Biochemist: An arginine stands out at this site, perched beside a largely hydrophobic helical surface. It belongs to our target, a tellurite resistance TerB family protein from Devosia, and the binder is a 78-residue minibinder.

Target: MSTAAQDALIQLMVVAASSDDAMSERELRRIETLVGRLPAFEGFDKGRITAVANACIDTLNGSHGLDQLVDDAIAALPVKMQDTAYALVVEITAVDLQLTQEELRFLELVRDKMELDRLVTAAIETAARARHRRMPR

Starting binder: SVFEETKKEIEESNLFDAFAAYFLFMFLRGEIGTKEEAKEIYKVMKEKAEKSKDPDAPRILELLEEYKNDPDSIFSIN

Structure prediction before any mutation:
């Protein structure tokens, strides 16, 4: 997979993790962990993660709309990588299982721009809930 | 093990929940399983869909075949 496509995956994770002007060290660490584990990032220079993330945040804080950044990132991906991209976005947004209305709208925006089967997106979402479910108290 | 738990989940659940368990395993396979285990989970999921009368079974079989044939997807067995 190309470096541009790998950068696009990171950009989508950054957008998913961003709730305001800045990304926390916790959120950056989560992205670093996913980059270190997944086959999609084989050959990626992990030293570039922070630079890619910071450039993405600077663009979000500028005049660019979130919609355009998501469009550009998805356009940089091979269509066959869209399921991976959506899985990463859902993983980042579902970390605490309490999705805000803003996060739900973001997932809908991303899903609508992709060419994914609804069975696939629903399965990814269901799996994320299972990964993050806590024992009832 | 996670492999045995996933296999059981696929065999015992409705078709959609089995498909979701398949995705859960494949997304985490570098962390929770081997390549050989991924091939077995694929086989169990395919058999589940082949035996199912669920209206979604034909589409799920098409998706599984696309994943089998895609060496670059994290949801494939390659």
């Amino acid at each position: 997979m190309s470096t541009a496509a790998q950068d696009a995956l990171i950009q989508l994770m950054v957008v998913a993790a961003s709730s305001d002007d800045a990304m926390s060290e916790r959120e950056l660490r989560r992205i670093e962990t996913l980059v270190g584990r997944l086959p999609a990032f084989e050959g990626f220079d992990k030293g570039r993660i922070t630079a890619v993330a910071n450039a993405c945040i600077d663009t979000l804080n500028g005049s660019h709309g979130l919609d355009q950044l998501v469009d550009d990132a998805i356009a940089a991906l091979p269509v066959k990588m869209q399921d991976t991209a959506y899985a990463l976005v859902v993983e980042i947004t579902a970390v605490d299982l309490q999705l805000t209305q803003e996060e739900l709208r973001f997932l809908e925006l991303v899903r609508d721009k992709m060419e994914l089967d609804r069975l696939v997106t629903a399965a990814i979402e269901t799996a994320a809930r299972a990964r993050h479910r806590r024992m009832p108290r | 093990s996670v492999f045995e738990e996933t296999k059981k989940e696929i065999e015992e659940s409705n078709l959609f929940d089995a498909f979701a368990a398949y995705f859960l395993f494949m997304f985490l396979r570098g962390e929770i399983g081997t390549k050989e285990e991924a091939k077995e989970i694929y086989k169990v999921m395919k058999e589940k869909a082949e035996k199912s009368k669920d209206p979604d079974a034909p589409r799920i079989l098409e998706l599984l075949e696309e994943y089998k044939n895609d060496p670059d997807s994290i949801f494939s067995i390659n």

Structural biologist: That is target Arg37, which forms a salt bridge with binder Glu31. The binder docks through its second and fourth helices and a closing loop. All structures and binding effects here are computed, with nothing measured.

Biochemist: Take Phe16Trp/Ala20Ile/Phe27Leu, in the second helix. Phe16 and Ala20 rest on target Ala123 and Thr126, and Phe27 on target Leu38, Ala87, Leu88 and Arg131. Would this mutant lose grip?

Structural biologist: Yes, its predicted grip loosens greatly, and no reliable pose emerges. Two larger side chains may crowd the target helix while leucine underfills the space around position 27, but their effects cannot be separated.

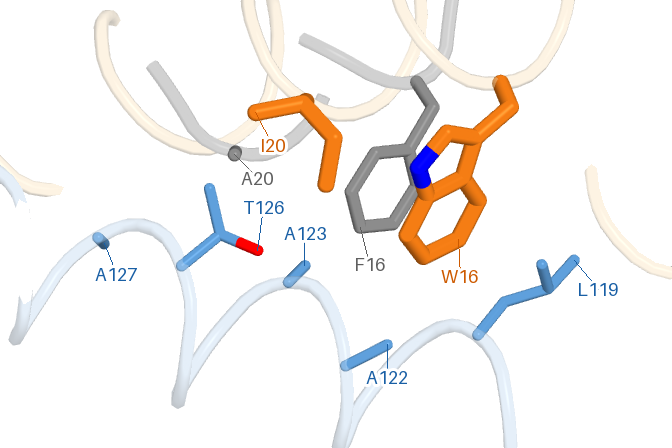
Phe16Trp and Ala20Ile near target Ala122, Ala123 and Thr126, with old side chains gray, new ones orange and target residues blue. Throughout, dashed lines are the polar contacts of just the one model drawn; only those that persist from model to model count as bonds in the text.

Biochemist: Does Phe16Tyr/Ala20Leu/Leu24Val reduce affinity? The first two sit on that same target helix, and Leu24 leans on target Arg131.

Structural biologist: Yes, predicted affinity falls sharply, again without a trustworthy pose. Both mutants enlarge positions 16 and 20, so I suspect limited room there. The starting design remains the parent, our best so far.

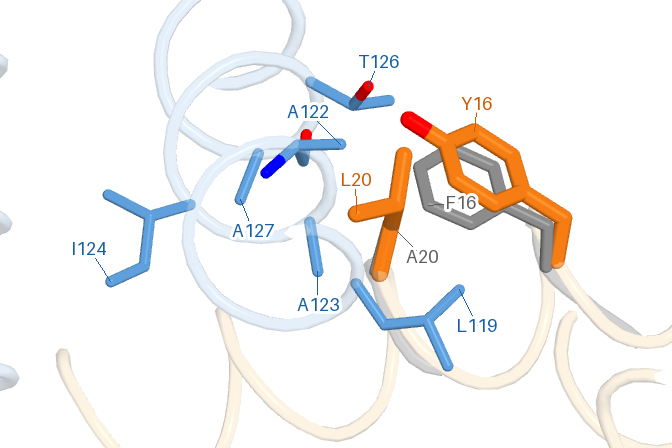
Phe16Tyr and Ala20Leu laid onto the parent's pose, near target Ala123 and Thr126.

Biochemist: Ser73, in the loop, only grazes target Asp83. With Ser73Asn, would binding suffer?

Structural biologist: No, predicted binding improves greatly. Asn73 hydrogen-bonds to target Asp83 and the backbone of target Lys80, and binder Phe75 gains target Ile124. The longer side chain probably reaches partners that serine cannot, steadying the loop. This becomes the parent.

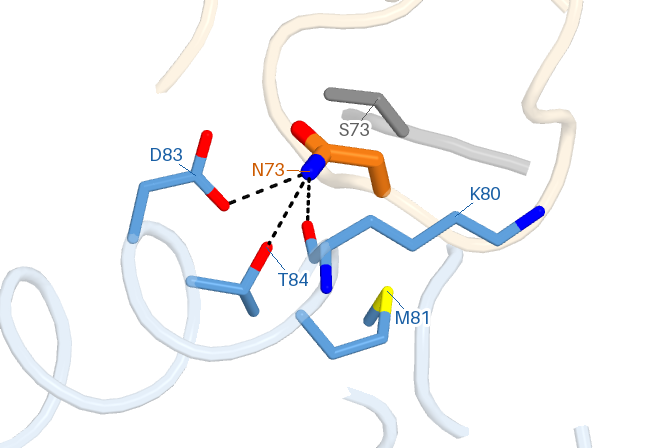
Ser73Asn beside target Lys80 and Asp83.

Biochemist: True or false: Glu31Gln, at the second helix's salt bridge to target Arg37, costs some binding.

Structural biologist: True, the predicted loss is large. Gln31 still lies against the arginine and hydrogen-bonds to it, but the charge pairing goes, as does binder Phe75's contact with target Ile124. This parent seems to depend on that charge, so it keeps Glu31.

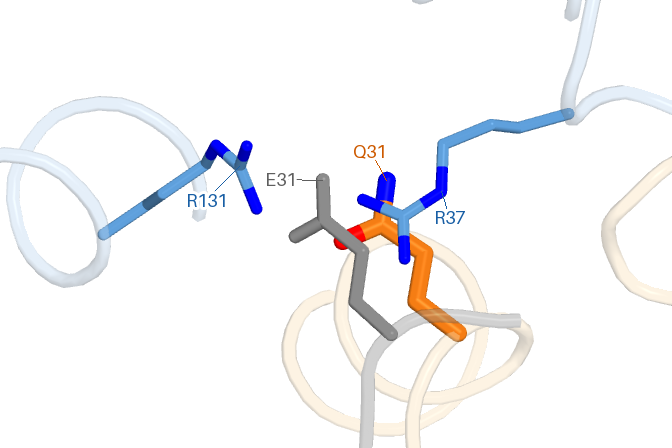
Glu31Gln with target Arg37 and Arg131.

Biochemist: Predict the outcome of Phe23Leu/Leu24Gln/Glu31Gln. Phe23 covers target Val120, Ala123 and Ile124, Leu24 meets target Ala127 and Arg131, and Glu31 pairs with target Arg37.

Structural biologist: Complex formation is predicted to be favoured, and all three carry forward. Leu23 keeps target Ala123 and Ile124, Gln24 adds target Ala130, and Gln31 hardly meets the arginine. Binder Phe16 and Ile60 gain target Leu119, though Asn73 loses its backbone hydrogen bond. Since Glu31Gln alone was harmful, the other two presumably compensate, perhaps by letting the helix settle differently.

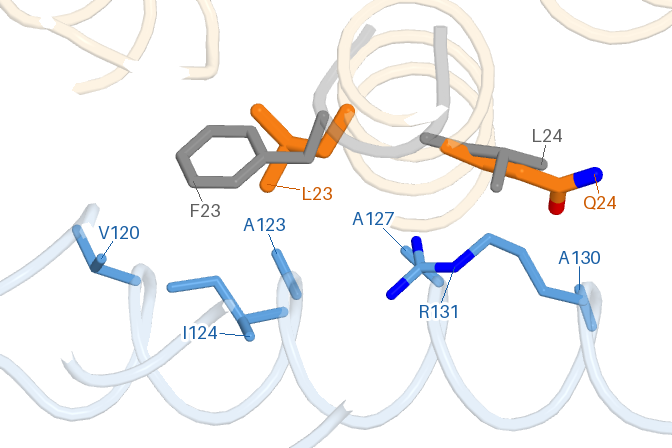
Phe23Leu and Leu24Gln facing target Ala123, Ile124, Ala127, Ala130 and Arg131.

Biochemist: Would Asp17Glu/Leu28Asp/Glu66Lys loosen the grip? Leu28 lies on target Arg131, while Asp17 and the fourth helix's Glu66 have no lasting partner.

Structural biologist: No, the modelled grip tightens, giving a new parent. Glu17 brushes target Thr126, Asp28 stays against target Arg131, and Lys66 forms a salt bridge with target Asp83. An acid near arginines and a base near aspartate make electrostatic sense, though no single replacement can claim the gain.

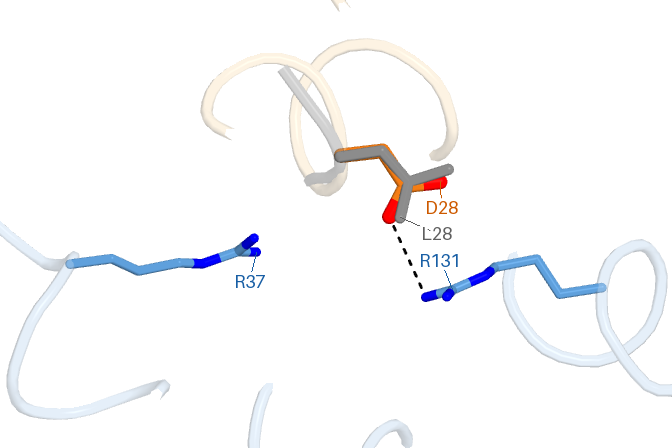
Leu28Asp near target Arg37 and Arg131.

Biochemist: Does Gln24Ala/Asp70Tyr/Phe75Leu lower affinity? Gln24 rests on target Ala127 and Arg131. In the loop, Asp70 skims target Lys80 and Phe75 covers target Ala87 and Ile124.

Structural biologist: Yes, computed affinity drops steeply, and the binder shifts. Ala24 scarcely reaches its partners, Tyr70 just brushes target Asp83, and Leu75 has no stable contact. Binder Phe27 also loses its backbone hydrogen bond to target Arg37. Shrinking two packing residues together probably removes too much support.

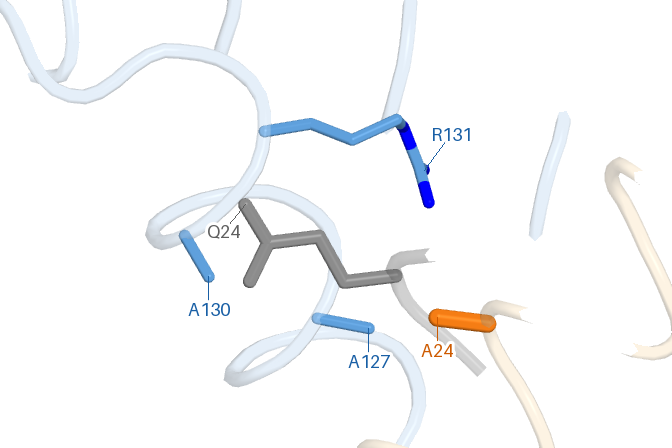
Gln24Ala opposite target Ala127, Ala130 and Arg131.

Biochemist: Lys66 has its salt bridge to target Asp83. Would binding suffer with Lys66Ser?

Structural biologist: No, it is predicted to hold about steady. Ser66 makes no lasting contact, while binder Phe75 picks up target Asp83. The bridge seems to add little in this parent, perhaps because water competes for the charges. Lys66 stays.

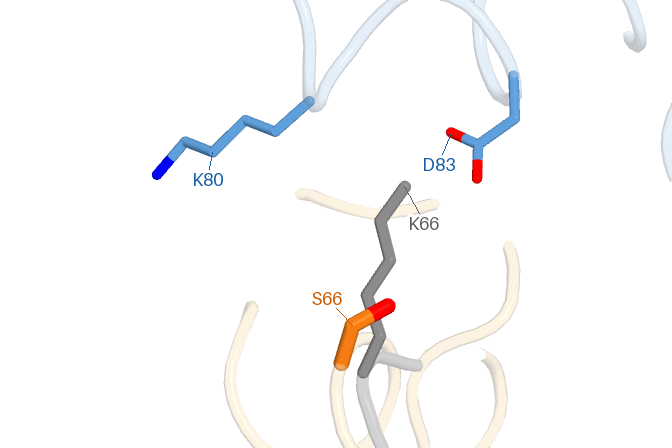
Lys66Ser near target Lys80 and Asp83.

Biochemist: Loop residue Ile74 nestles among target Leu38, Thr84 and Leu88, its backbone hydrogen-bonded to that threonine. True or false: Ile74Met costs binding.

Structural biologist: True, predicted binding weakens. Met74 keeps all those contacts. Binder Asp70 gains a salt bridge to target Lys80 and binder Asp72 loses target Ala40, which hardly explains the result. Branched isoleucine may simply hold the loop better than flexible methionine.

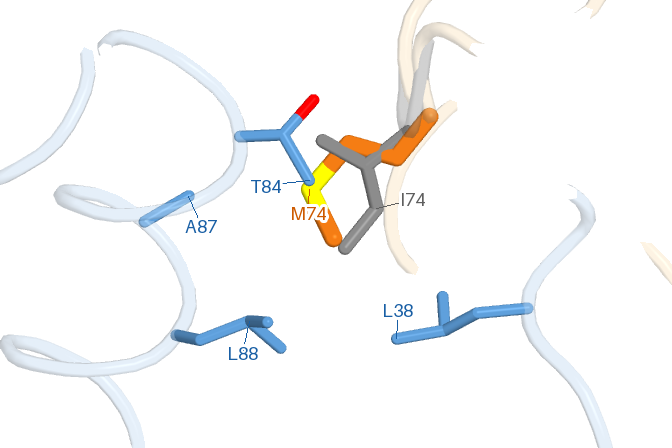
Ile74Met among target Leu38, Thr84, Ala87 and Leu88.

Biochemist: What do you expect of Pro71Leu? That loop proline has only a glancing contact with target Pro39.

Structural biologist: Complex formation is predicted to be strongly disfavoured, with no dependable pose. So faint a contact cannot account for that. Proline restricts the backbone, and I infer that it shapes the loop for its neighbours.

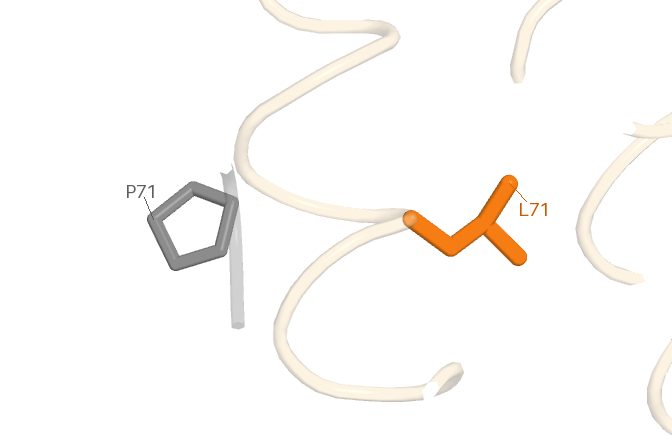
Pro71Leu laid onto the parent's pose, with no target residue close enough to draw.

Biochemist: Would Lys66Phe lose grip, with a ring replacing the partner of target Asp83?

Structural biologist: No, the predicted grip stays about the same. Phe66 lies against target Lys80, whose side chain offers a hydrocarbon stretch. As with serine, the salt bridge appears dispensable here. The parent is unchanged.

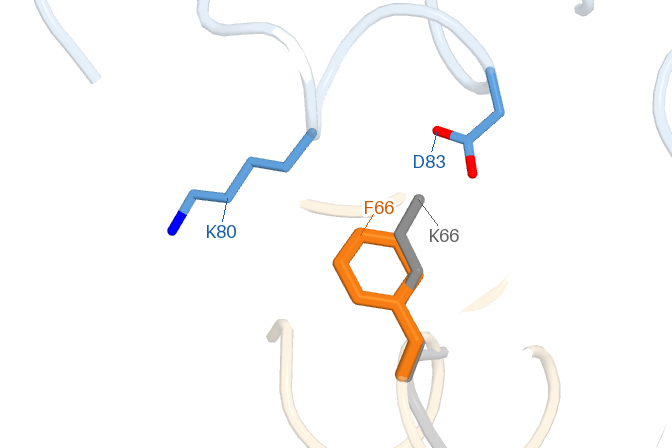
Lys66Phe beside target Lys80 and Asp83.

Biochemist: Does Phe16Tyr/Glu17Gln/Arg59Gln reduce affinity? Phe16 spans target Leu119, Ala122, Ala123 and Thr126, and Glu17 grazes the last. Arg59, in the fourth helix, pairs with target Asp117 and touches target Leu119.

Structural biologist: Yes, predicted affinity falls a long way, and no pose is convincing. Tyrosine's hydroxyl may sit poorly on this mostly nonpolar patch, but two charges disappear as well, so the cause is uncertain.

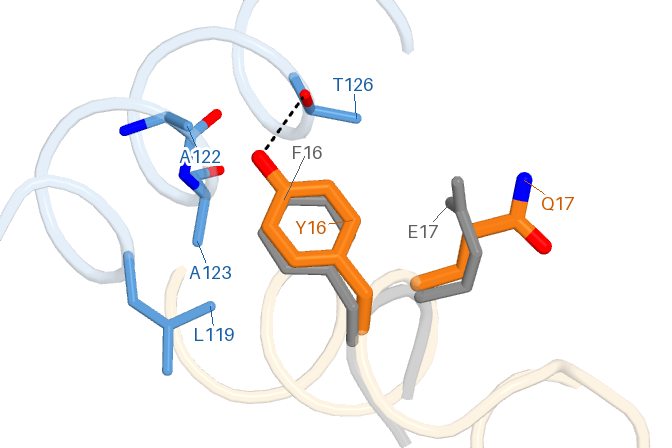
Phe16Tyr and Glu17Gln near target Leu119, Ala122, Ala123 and Thr126.

Biochemist: Would binding suffer from Arg59Leu alone, given that arginine's bridge to target Asp117?

Structural biologist: No, the model has it roughly unchanged. Leu59 rests on target Asp117 and Leu119, binder Phe27 gains target Leu34, and Lys66 hydrogen-bonds to the backbone of target Lys80. Packing can apparently stand in for the charge. The parent keeps Arg59.

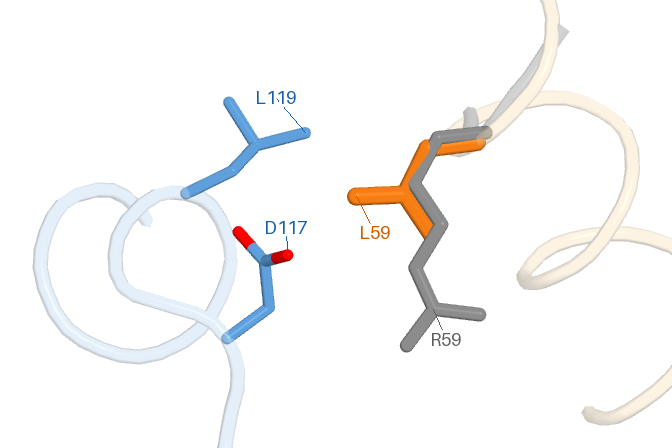
Arg59Leu with target Asp117 and Leu119.

Biochemist: True or false: Asn73Leu, which gives up the loop's hydrogen bond from that side chain to target Asp83, costs binding.

Structural biologist: False, it is predicted to gain binding, and becomes the parent. Leu73 settles against target Lys80 and Met81. Binder Lys66 now lies along that lysine and hydrogen-bonds to its backbone, while binder Asp70 pairs with its charge. Both asparagine and leucine outreach serine, and nonpolar packing seems the better use of that reach.

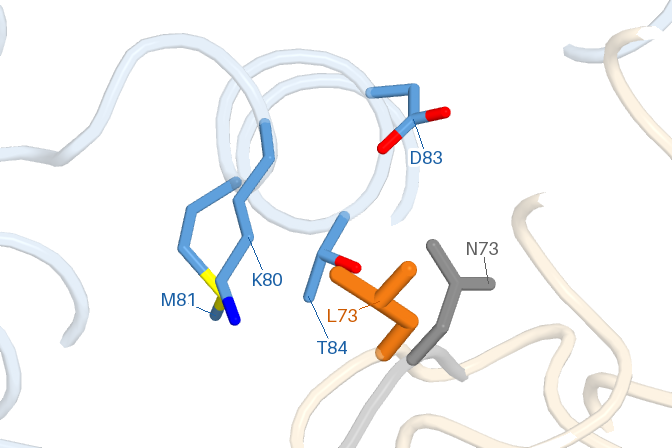
Asn73Leu beside target Lys80, Met81 and Asp83.

Biochemist: Predict the effect of Phe16Leu/Leu23Arg/Asp70Ser. Phe16 covers the patch from target Leu119 to Thr126, Leu23 sits on target Ala123 and Ile124, and Asp70 pairs with target Lys80.

Structural biologist: The complex is predicted to be heavily disfavoured, and the binder finds no credible placement. Burying arginine against nonpolar residues is a likely problem, though the lost ring and salt bridge could contribute too.

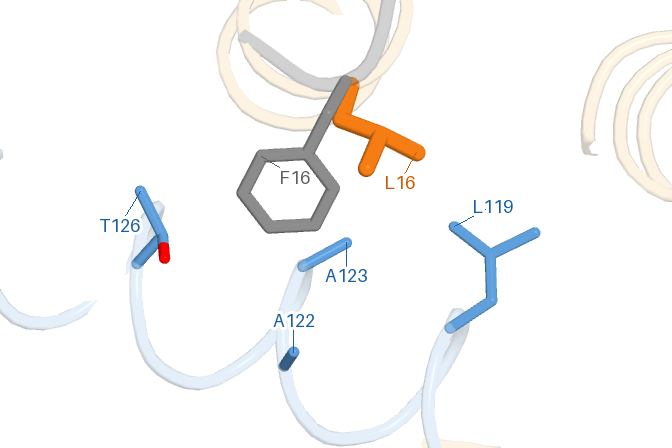
Phe16Leu laid onto the parent's pose, near target Leu119, Ala122, Ala123 and Thr126.

Biochemist: Leu63, in the fourth helix, touches target Val120. Would Leu63Phe lose grip?

Structural biologist: Yes, the computed grip loosens. Phe63 still meets the valine, which binder Phe19 now touches too. However, Lys66 loses its hold on target Lys80, and Leu73 leaves target Met81. The bulkier ring probably nudges those neighbours away, so Leu63 stays.

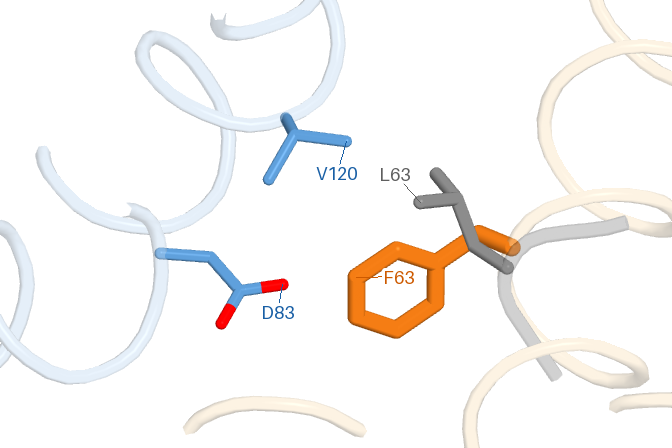
Leu63Phe with target Asp83 and Val120.

Biochemist: In this parent, Lys66 pairs with target Asp83 and holds target Lys80 through packing and a backbone hydrogen bond. Does Lys66Ser reduce affinity here?

Structural biologist: Yes, predicted affinity drops sharply. Ser66 has no lasting partner. Binder Asp72 gains a salt bridge to target Lys80, but Tyr67 loses packing on target Asp83, Leu73 loses target Met81, and Ile74 loses its hydrogen bond to target Thr84. This replacement was neutral earlier, so with Leu73 present the lysine seems to support a wider network.

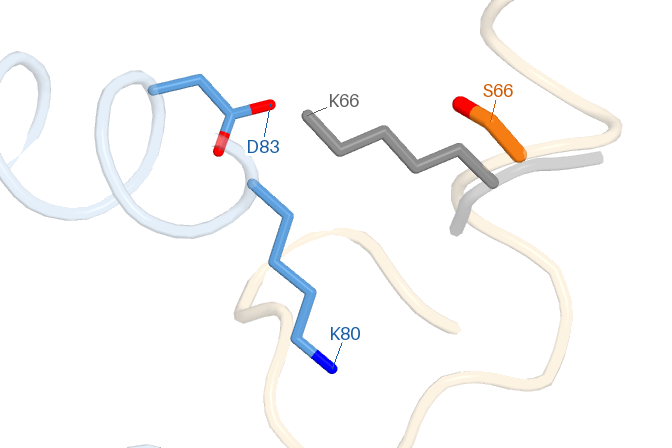
Lys66Ser near target Lys80 and Asp83.

Biochemist: Which design comes out best overall?

Structural biologist: The Asn73Leu mutant, which differs from the start by Asp17Glu/Phe23Leu/Leu24Gln/Leu28Asp/Glu31Gln/Glu66Lys/Ser73Leu. Its interface is modelled with confidence, and it is predicted to bind far better than the start.

Final binder: SVFEETKKEIEESNLFEAFAAYLQFMFDRGQIGTKEEAKEIYKVMKEKAEKSKDPDAPRILELLEKYKNDPDLIFSIN

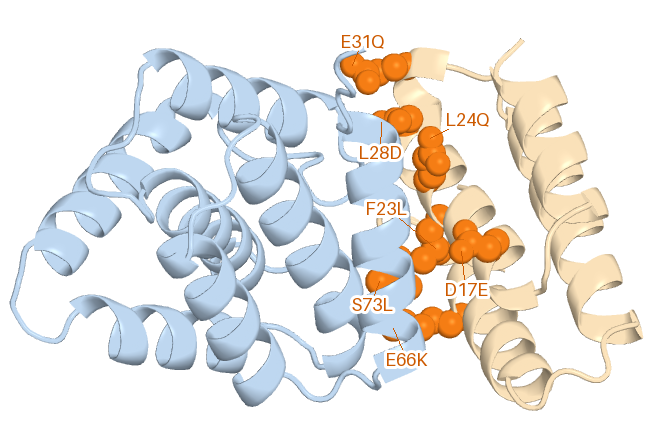
The whole final complex, with the target pale blue, the binder pale orange and side chains that differ from the start as orange spheres.

Biochemist: So what does this target want from a binder?

Structural biologist: The predictions favour closely fitted nonpolar side chains along the target helix from Leu119 to Ala127, supplied by binder Phe16, Phe19, a small Ala20, Leu23 and Leu63. Binder Phe27, Ile74 and Phe75 cover the neighbouring surface around target Leu38, Ala87 and Leu88. Polar partners suit target Arg37, which in the final model forms a salt bridge with binder Asp28 and a hydrogen bond with Gln31. Around target Lys80, Met81 and Asp83, the favoured arrangement combines binder Leu73, Lys66 and Asp70, with Pro71 probably setting the loop's shape. Position 59 accepts arginine or leucine.

They argue against extra bulk at 63, methionine at 74 and leucine at 71. Changing 16, enlarging 20, charging 23 and shrinking 27 or 75 also look risky, though those appear only in combinations. Judge each salt bridge in its current parent, since the predicted cost of replacing Glu31 or Lys66 depends on the other replacements present.